Substitutions in a minibinder against ThiS

The target is the bacterial sulfur transfer protein ThiS.

Target sequence: MSLLVKLSASLRNLIENYDPANGLIVSPMANETAASLCKRLGIELNLVKIIMVNGEIKGKDTLLKDGDRVAFFPPVGGG

Starting binder: MSLKERILLVAKKIERYKKENPNVEVDYDYPYIMEMARSVTKMEEDESNDDILETVLKMLQRNLEYLQSQ

The predicted pose of the binder on its target:
């Protein structure tokens, strides 16, 4: 069982060979949150502005479970 | 007009443009940005959410610009 992880924009550059069409398939750890997943992937949490789980905006401490779709978005540059 | 109303307005413009231009290419973030726009309708309107709502609005506006540039 696994998580589907999608990365937006500049976050894609943090994962070597990231395929934006397919995303990442990751096995969740026990009691995994969106924040702990970011840490495991090597994504600094301060680079993430919006977290989505199954189509809904969620906080960094939301718990993830098998089958979740998770997407991370960076801040939008404004100048 | 509220941030939620502005977000929904831009989302409607994107949907209309895509309907009128069915072969236009969308970027990989398009489905998630559209889900995000729908998710904001469930958020309580208070000042603590303004930063997230402004970010969502900017993402939608940039997505619309991308579609229209083709």
């Amino acid at each position: 069982m696994s998580l589907l992880v999608k990365l937006s924009a500049s976050l894609r550059n943090l994962i070597e060979n990231y395929d934006p069409a397919n995303g990442l398939i990751v096995s969740p750890m026990a009691n995994e949150t969106a924040a702990s997943l970011c840490k495991r992937l090597g994504i600094e949490l301060n680079l993430v502005k919006i977290i989505m789980v199954n189509g809904e905006i969620k906080g960094k401490d939301t718990l993830l479970k098998d089958g979740d779709r998770v997407a991370f978005f960076p801040p939008v540059g404004g100048g | 007009m509220s941030l939620k109303e502005r977000i929904l307005l831009v989302a409607k413009k994107i949907e209309r443009y895509k309907k009128e231009n069915p072969n236009v290419e969308v970027d990989y973030d398009y489905p998630y940005i559209m889900e995000m726009a729908r998710s904001v309708t469930k958020m309580e309107e208070d000042e603590s959410n303004d930063d997230i709502l402004e970010t969502v609005l900017k993402m939608l506006q940039r997505n619309l610009e991308y579609l229209q540039s083709q």

All structures and outcomes here are computed, and none has been checked by experiment.

1. M59I ranks higher than the starting design and becomes the incumbent. In the binder's third helix, isoleucine covers the target's F73 and V76 just as methionine did, so its more rigid side chain may simply suit this hydrophobic patch. Elsewhere, binder D27 gains a salt bridge to target R12, while binder Y32 and S39 lose hydrogen bonds.

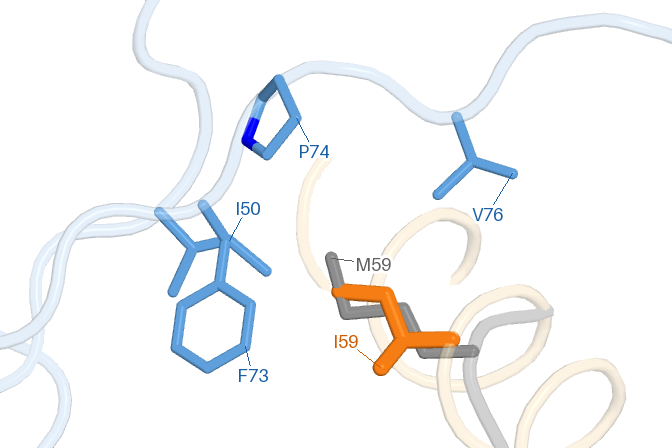
M59I beside target I50, F73, P74 and V76, with the old side chain gray, the new one orange and target residues blue. Here and below, any dashes link polar atoms that lie close in one sampled model; the description keeps to bonds found in a majority of the models.

2. E35W with K42E, both in the second helix, ranks far lower than the incumbent. Tryptophan still lies against target G55 but cannot keep the salt bridge to target R69. The charge reversal at 42 removes the bridge to target E56 and may repel that residue. Either change could be responsible.

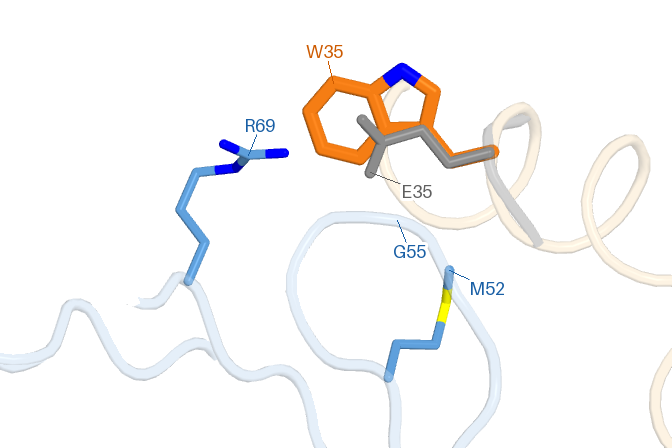
E35W with target M52, G55 and R69.

3. N49R leaves the ranking about where it was, and the incumbent stays. Neither side chain at this third-helix position holds a consistent contact with the target, so the added charge seems to find no partner.

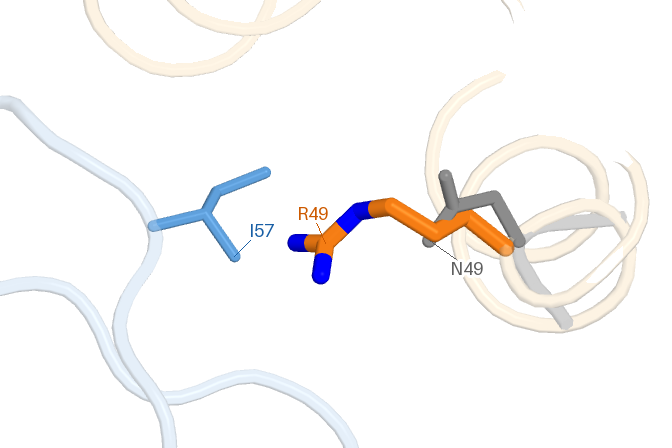
N49R with target I57.

4. D27G plus K58E is computed to be roughly neutral and is not kept. Glycine in the binder's loop gives up the salt bridge to target R12, while glutamate in the third helix rests against target V76 as lysine did. Unless the effects cancel, neither that bridge nor the charge at 58 matters much.

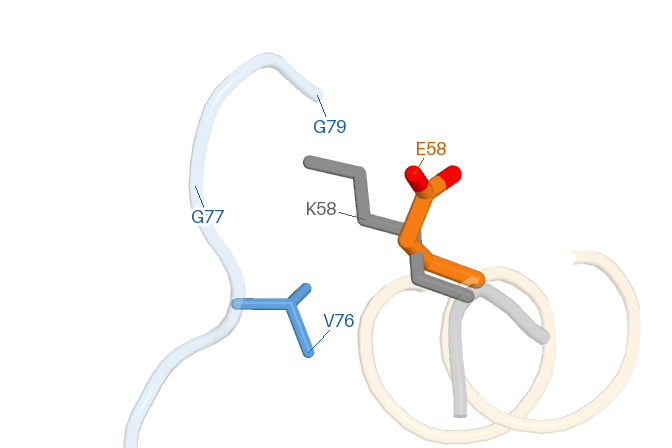
K58E near target V76, G77 and G79.

5. The mutant carrying E35D and M36T ranks lower. Binder M36 reaches from the second helix across the target's I50, M52, I57 and F73, and the smaller, more polar threonine loses both isoleucines. The shortened acid at 35 no longer pairs with target R69. Poorer coverage of the hydrophobic surface is a plausible cause, though the substitutions are not separated.

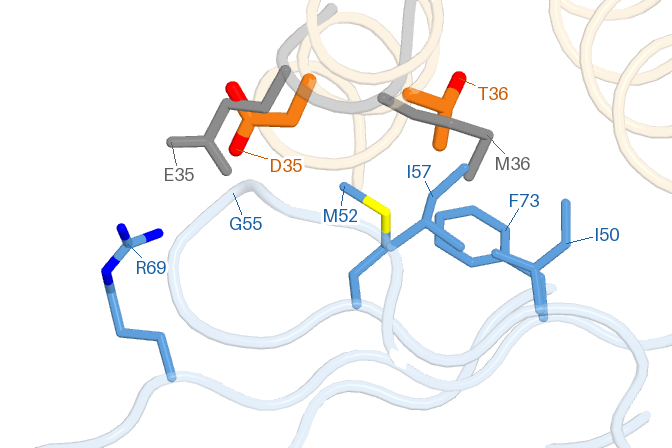
M36T and E35D with target I50, M52, G55, I57, R69 and F73.

6. K42R with I52M ranks about level, so neither is carried forward. Arginine preserves the salt bridge to target E56 and also lies against that residue. Methionine, in the third helix, keeps target I57 but lets go of I50. Binder S39 gains contacts with target E56 and I57, to no net benefit.

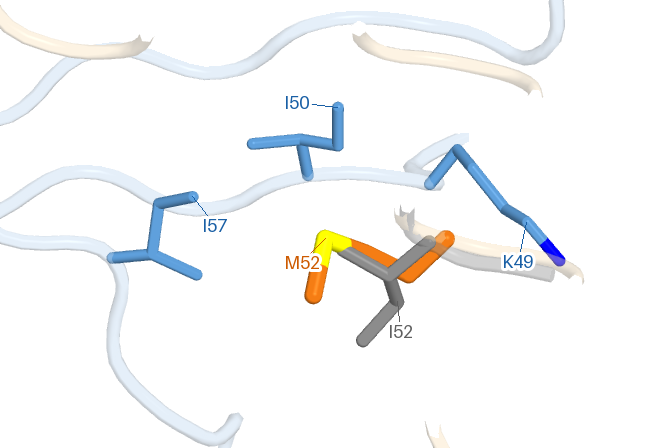
I52M near target K49, I50 and I57.

7. Y32D together with D51S is computed to be favorable, giving a new incumbent. In the second helix, tyrosine merely leaned on target K6, whereas aspartate forms a salt bridge with it and touches target F73. In the third, serine trades the salt bridge to target K49 for a hydrogen bond. The new charge pair may explain the gain, but neither substitution is tested alone.

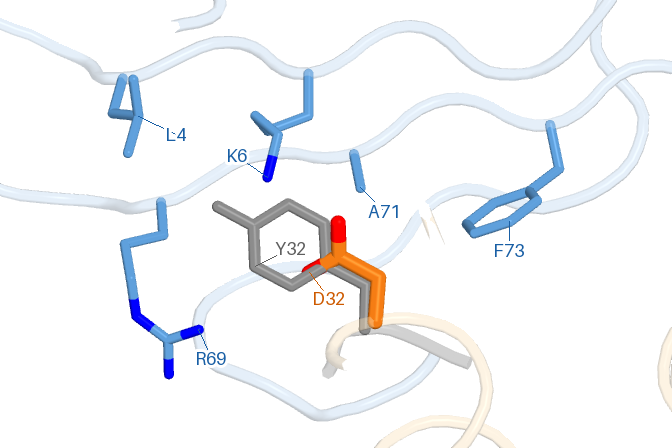
Y32D among target L4, K6, R69, A71 and F73.

8. Combining E35S, M36L and S51Y ranks far lower. Serine touches target M52 in place of G55 and R69, and binder D32 switches from target K6 to R69. Leucine is hydrophobic but misses target I50, perhaps for lack of methionine's reach, and binder I52 loses that residue too. Tyrosine meets target K49 without the hydrogen bond.

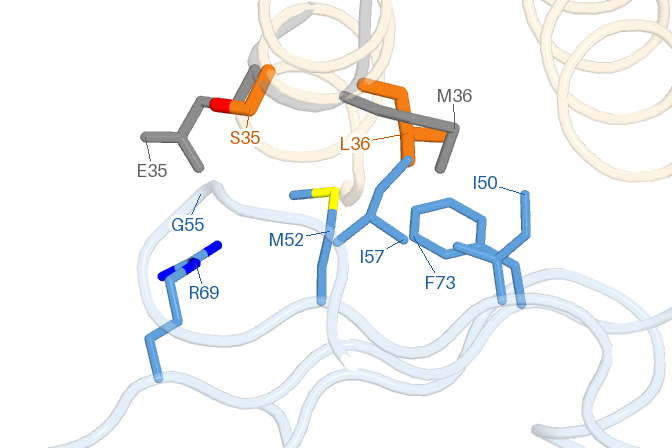
M36L and E35S with target I50, M52, G55, I57, R69 and F73.

9. I33P, E35D and M36V together are computed to be strongly unfavorable. Proline drops isoleucine's contact with target F73 and may distort the second helix. Valine retains only target M52 from methionine's broad footprint, and aspartate again falls short of target R69. The losses are largely hydrophobic, which probably contributes.

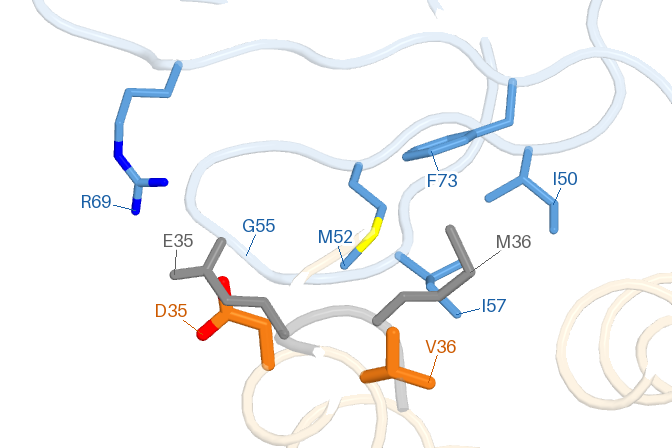
M36V and E35D with target I50, M52, G55, I57, R69 and F73.

10. The mutant with E25K, E35N and V40A ranks higher and takes over as incumbent. Loop position 25 stays clear of the target, and alanine in the second helix only grazes target I57. Asparagine keeps target G55 but releases R69, which pairs with binder D32 as that residue leaves target K6. Binder D32 also gains target A71, and binder D29 gains F73. This rearrangement may help, although the same partner swap occurred in mutant 8, which ranked far lower. Evidently the bridge from 35 is dispensable here.

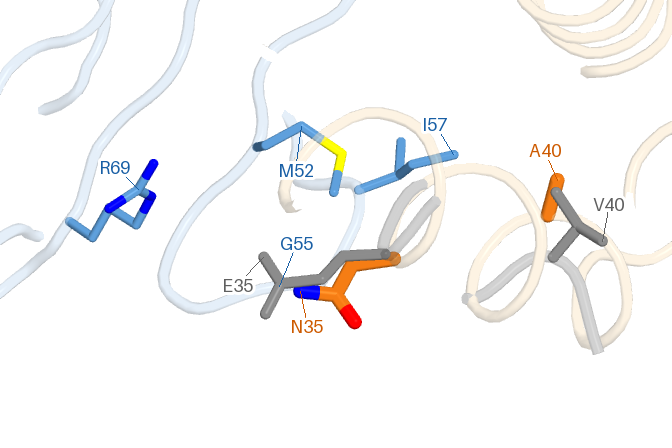
E35N and V40A with target M52, G55, I57 and R69.

11. With M36N, K58Q and R62K, the design ranks far lower. The third-helix replacements at 58 and 62 both stay against target V76. Asparagine at 36, however, loses target I50 and I57 and puts a polar amide on a hydrophobic surface, making it the likeliest cause.

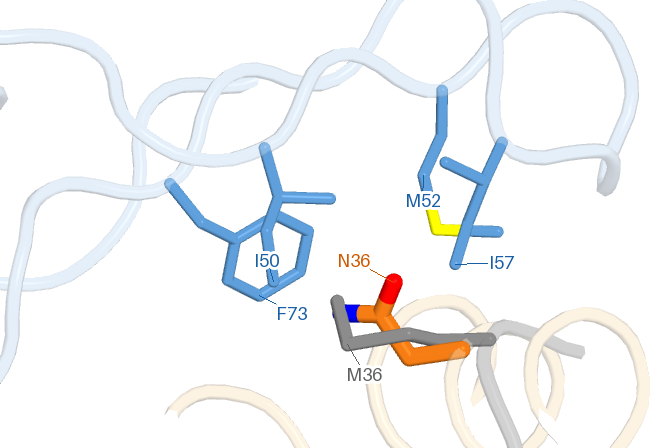
M36N facing target I50, M52, I57 and F73.

12. D29N plus R38K makes little difference to the ranking and is set aside. In the loop, asparagine stays against target S8 and F73, loses the hydrogen bond to S8, and meets target R12 with a hydrogen bond instead of a salt bridge. In the second helix, lysine forfeits arginine's links to target E56 and the G55 backbone. These polar contacts appear negotiable.

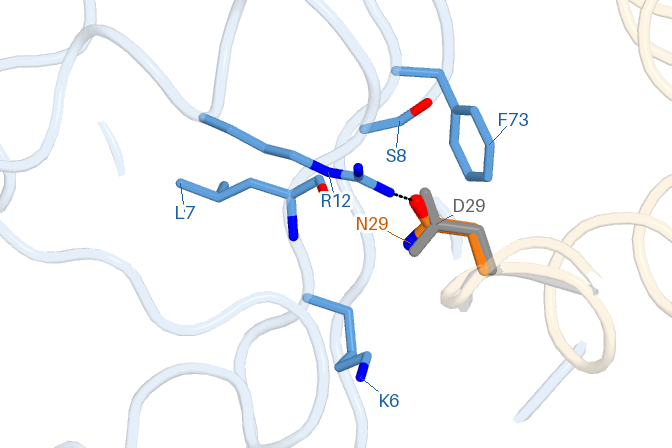
D29N near target K6, L7, S8, R12 and F73.

13. Y28W, S39H and K58A are unfavorable in combination, as computed. Tryptophan in the loop still meets target P20 and A21, and alanine still meets target V76. Histidine in the second helix keeps its hydrogen bond to the target's I57 backbone but loses serine's bond to E56. That loss or the changes in bulk could account for the drop.

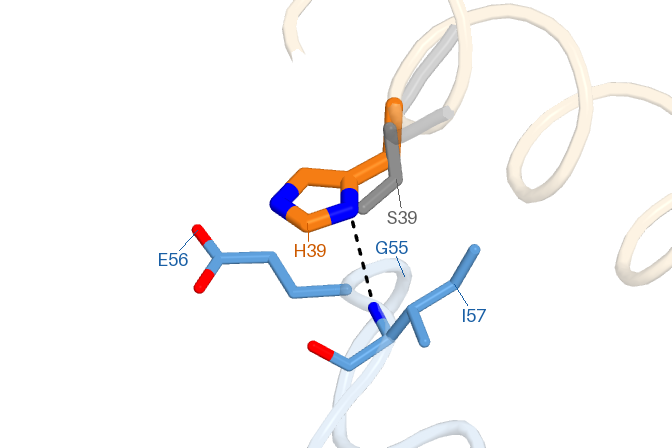
S39H beside target G55, E56 and I57.

14. D32T, I33N and R62Q produce a mutant that ranks lower. Threonine touches target M52 and F73 but gives up A71 and the R69 salt bridge. Asparagine only brushes target F73, and glutamine only brushes target V76. A charge pair and hydrophobic contact are reduced together, so their shares are unclear.

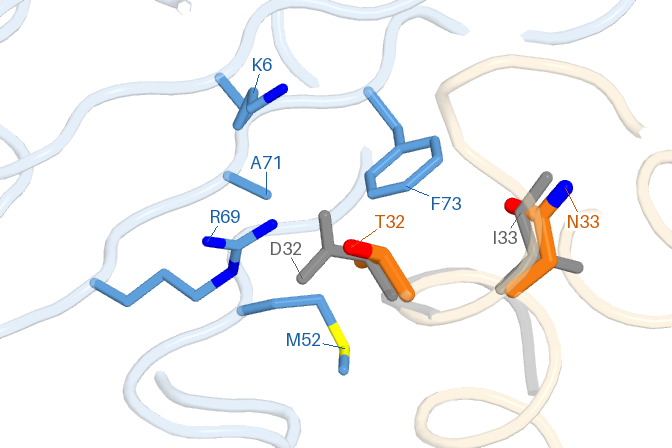
D32T and I33N with target K6, M52, R69, A71 and F73.

15. D29E with I33G and V56G ranks far below the incumbent. Glutamate bonds to the target's A9 backbone, abandoning R12, F73 and the S8 hydrogen bond. Glycine at 33 loses target F73, and binder D32 comes away from target R69, A71 and F73. Position 56 had only slight target contact, but glycines in both the second and third helices could loosen the binder's fold.

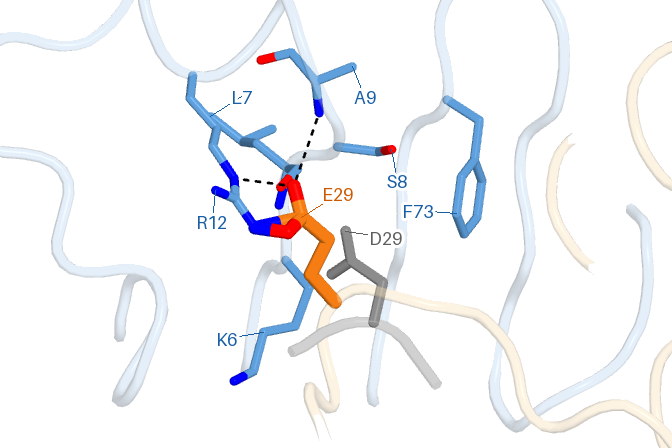
D29E with target K6, L7, S8, A9, R12 and F73.

16. D32E plus A40I is computed to be unfavorable. Glutamate keeps the same target partners, R69, A71 and F73, and isoleucine skims target I57 as alanine did, so the direct contacts do not explain the result. Extra bulk may shift the fit, since binder D29 loses its hydrogen bond to target S8 and binder I52 loses target I50.

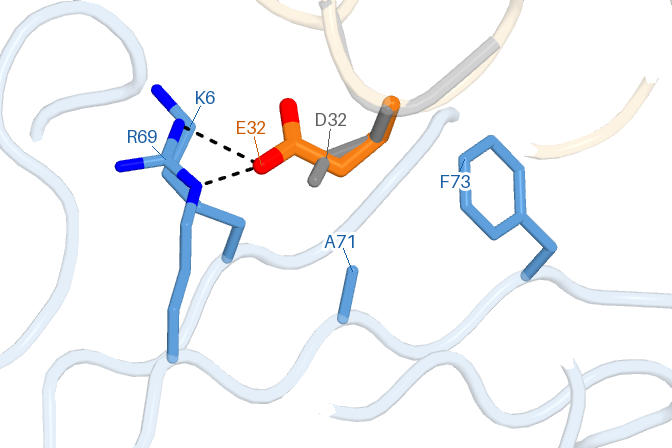
D32E with target K6, R69, A71 and F73.

17. K18L with D50R ranks much the same, leaving the incumbent in place. These positions, in the first and third helices, do not engage the target before or after. Binder I52 picks up target K49 without evident benefit.

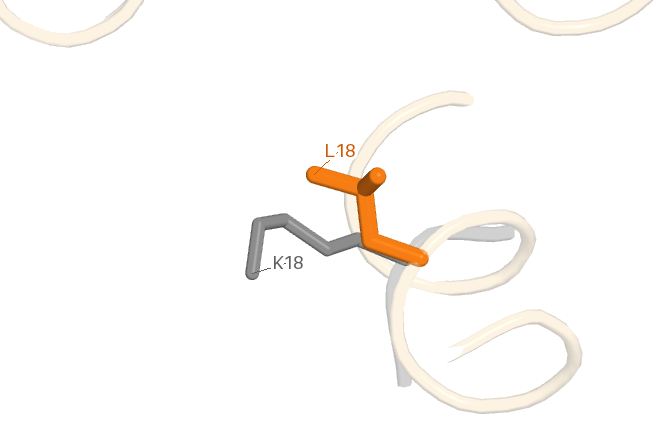
K18L, with no target residue close enough to draw.

18. Y28F combined with R62Y ranks far lower. In the incumbent, Y28 lies against target P20 and A21, and R62 against target V76. The mutant cannot be placed reliably on the target, so there are no trustworthy new contacts to show whether the lost hydroxyl or the new ring is to blame.

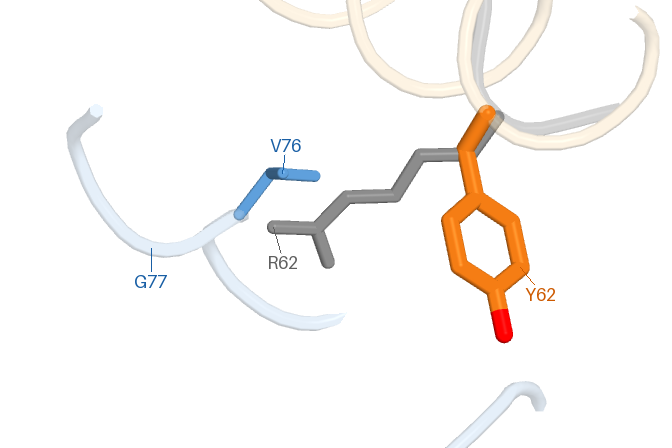
R62Y near target V76 and G77, with the mutant laid onto the earlier design's pose.

The best design is mutant 10, which carries E25K, Y32D, E35N, V40A, D51S and M59I. It ranks far higher than the start, and its interface is predicted with confidence.

Final binder: MSLKERILLVAKKIERYKKENPNVKVDYDYPDIMNMARSATKMEEDESNDSILETVLKILQRNLEYLQSQ

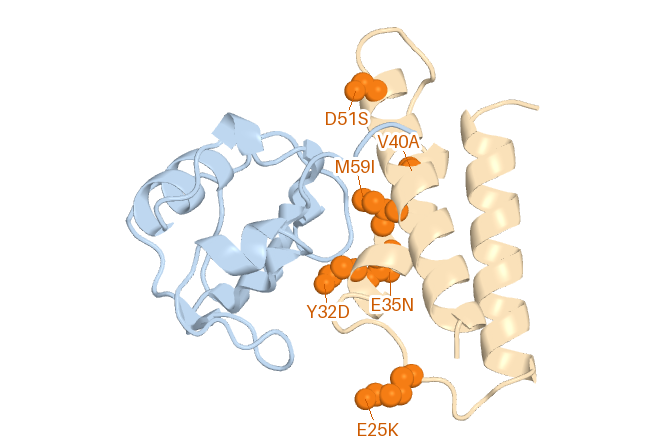
The final complex, with the target pale blue, the binder pale orange and side chains that differ from the start as orange spheres.

The predictions favor a binder that covers the target's hydrophobic surface at I50, M52, I57, F73 and V76. Binder position 36 appears central and suits a long, flexible methionine: every mutant replacing it loses target I50 and ranks lower, though each carries other substitutions too. Isoleucine at 33 and 59 covers target F73, and M59I is the only gain isolated to one substitution. Binder I52 and T55 add coverage of target I50, while Y28 and R62 are best retained at the target's P20 and A21 and its V76, respectively.

Around that core, the predictions favor compact polar residues on the binder: aspartate at 32 for target R69 or K6, asparagine at 35 by G55, serine at 39 for E56 and the I57 backbone, and serine at 51 for K49. Position 29 accepts aspartate or asparagine near target R12, and 42 accepts lysine or arginine opposite E56. The charges at 27 and 58 and the contacts from 38 look optional. The changes to avoid, judging from combined substitutions, are shorter or polar side chains at 36, proline, glycine or asparagine at 33, large rings at 35, 39, 51 or 62, and an acid facing the target's E56.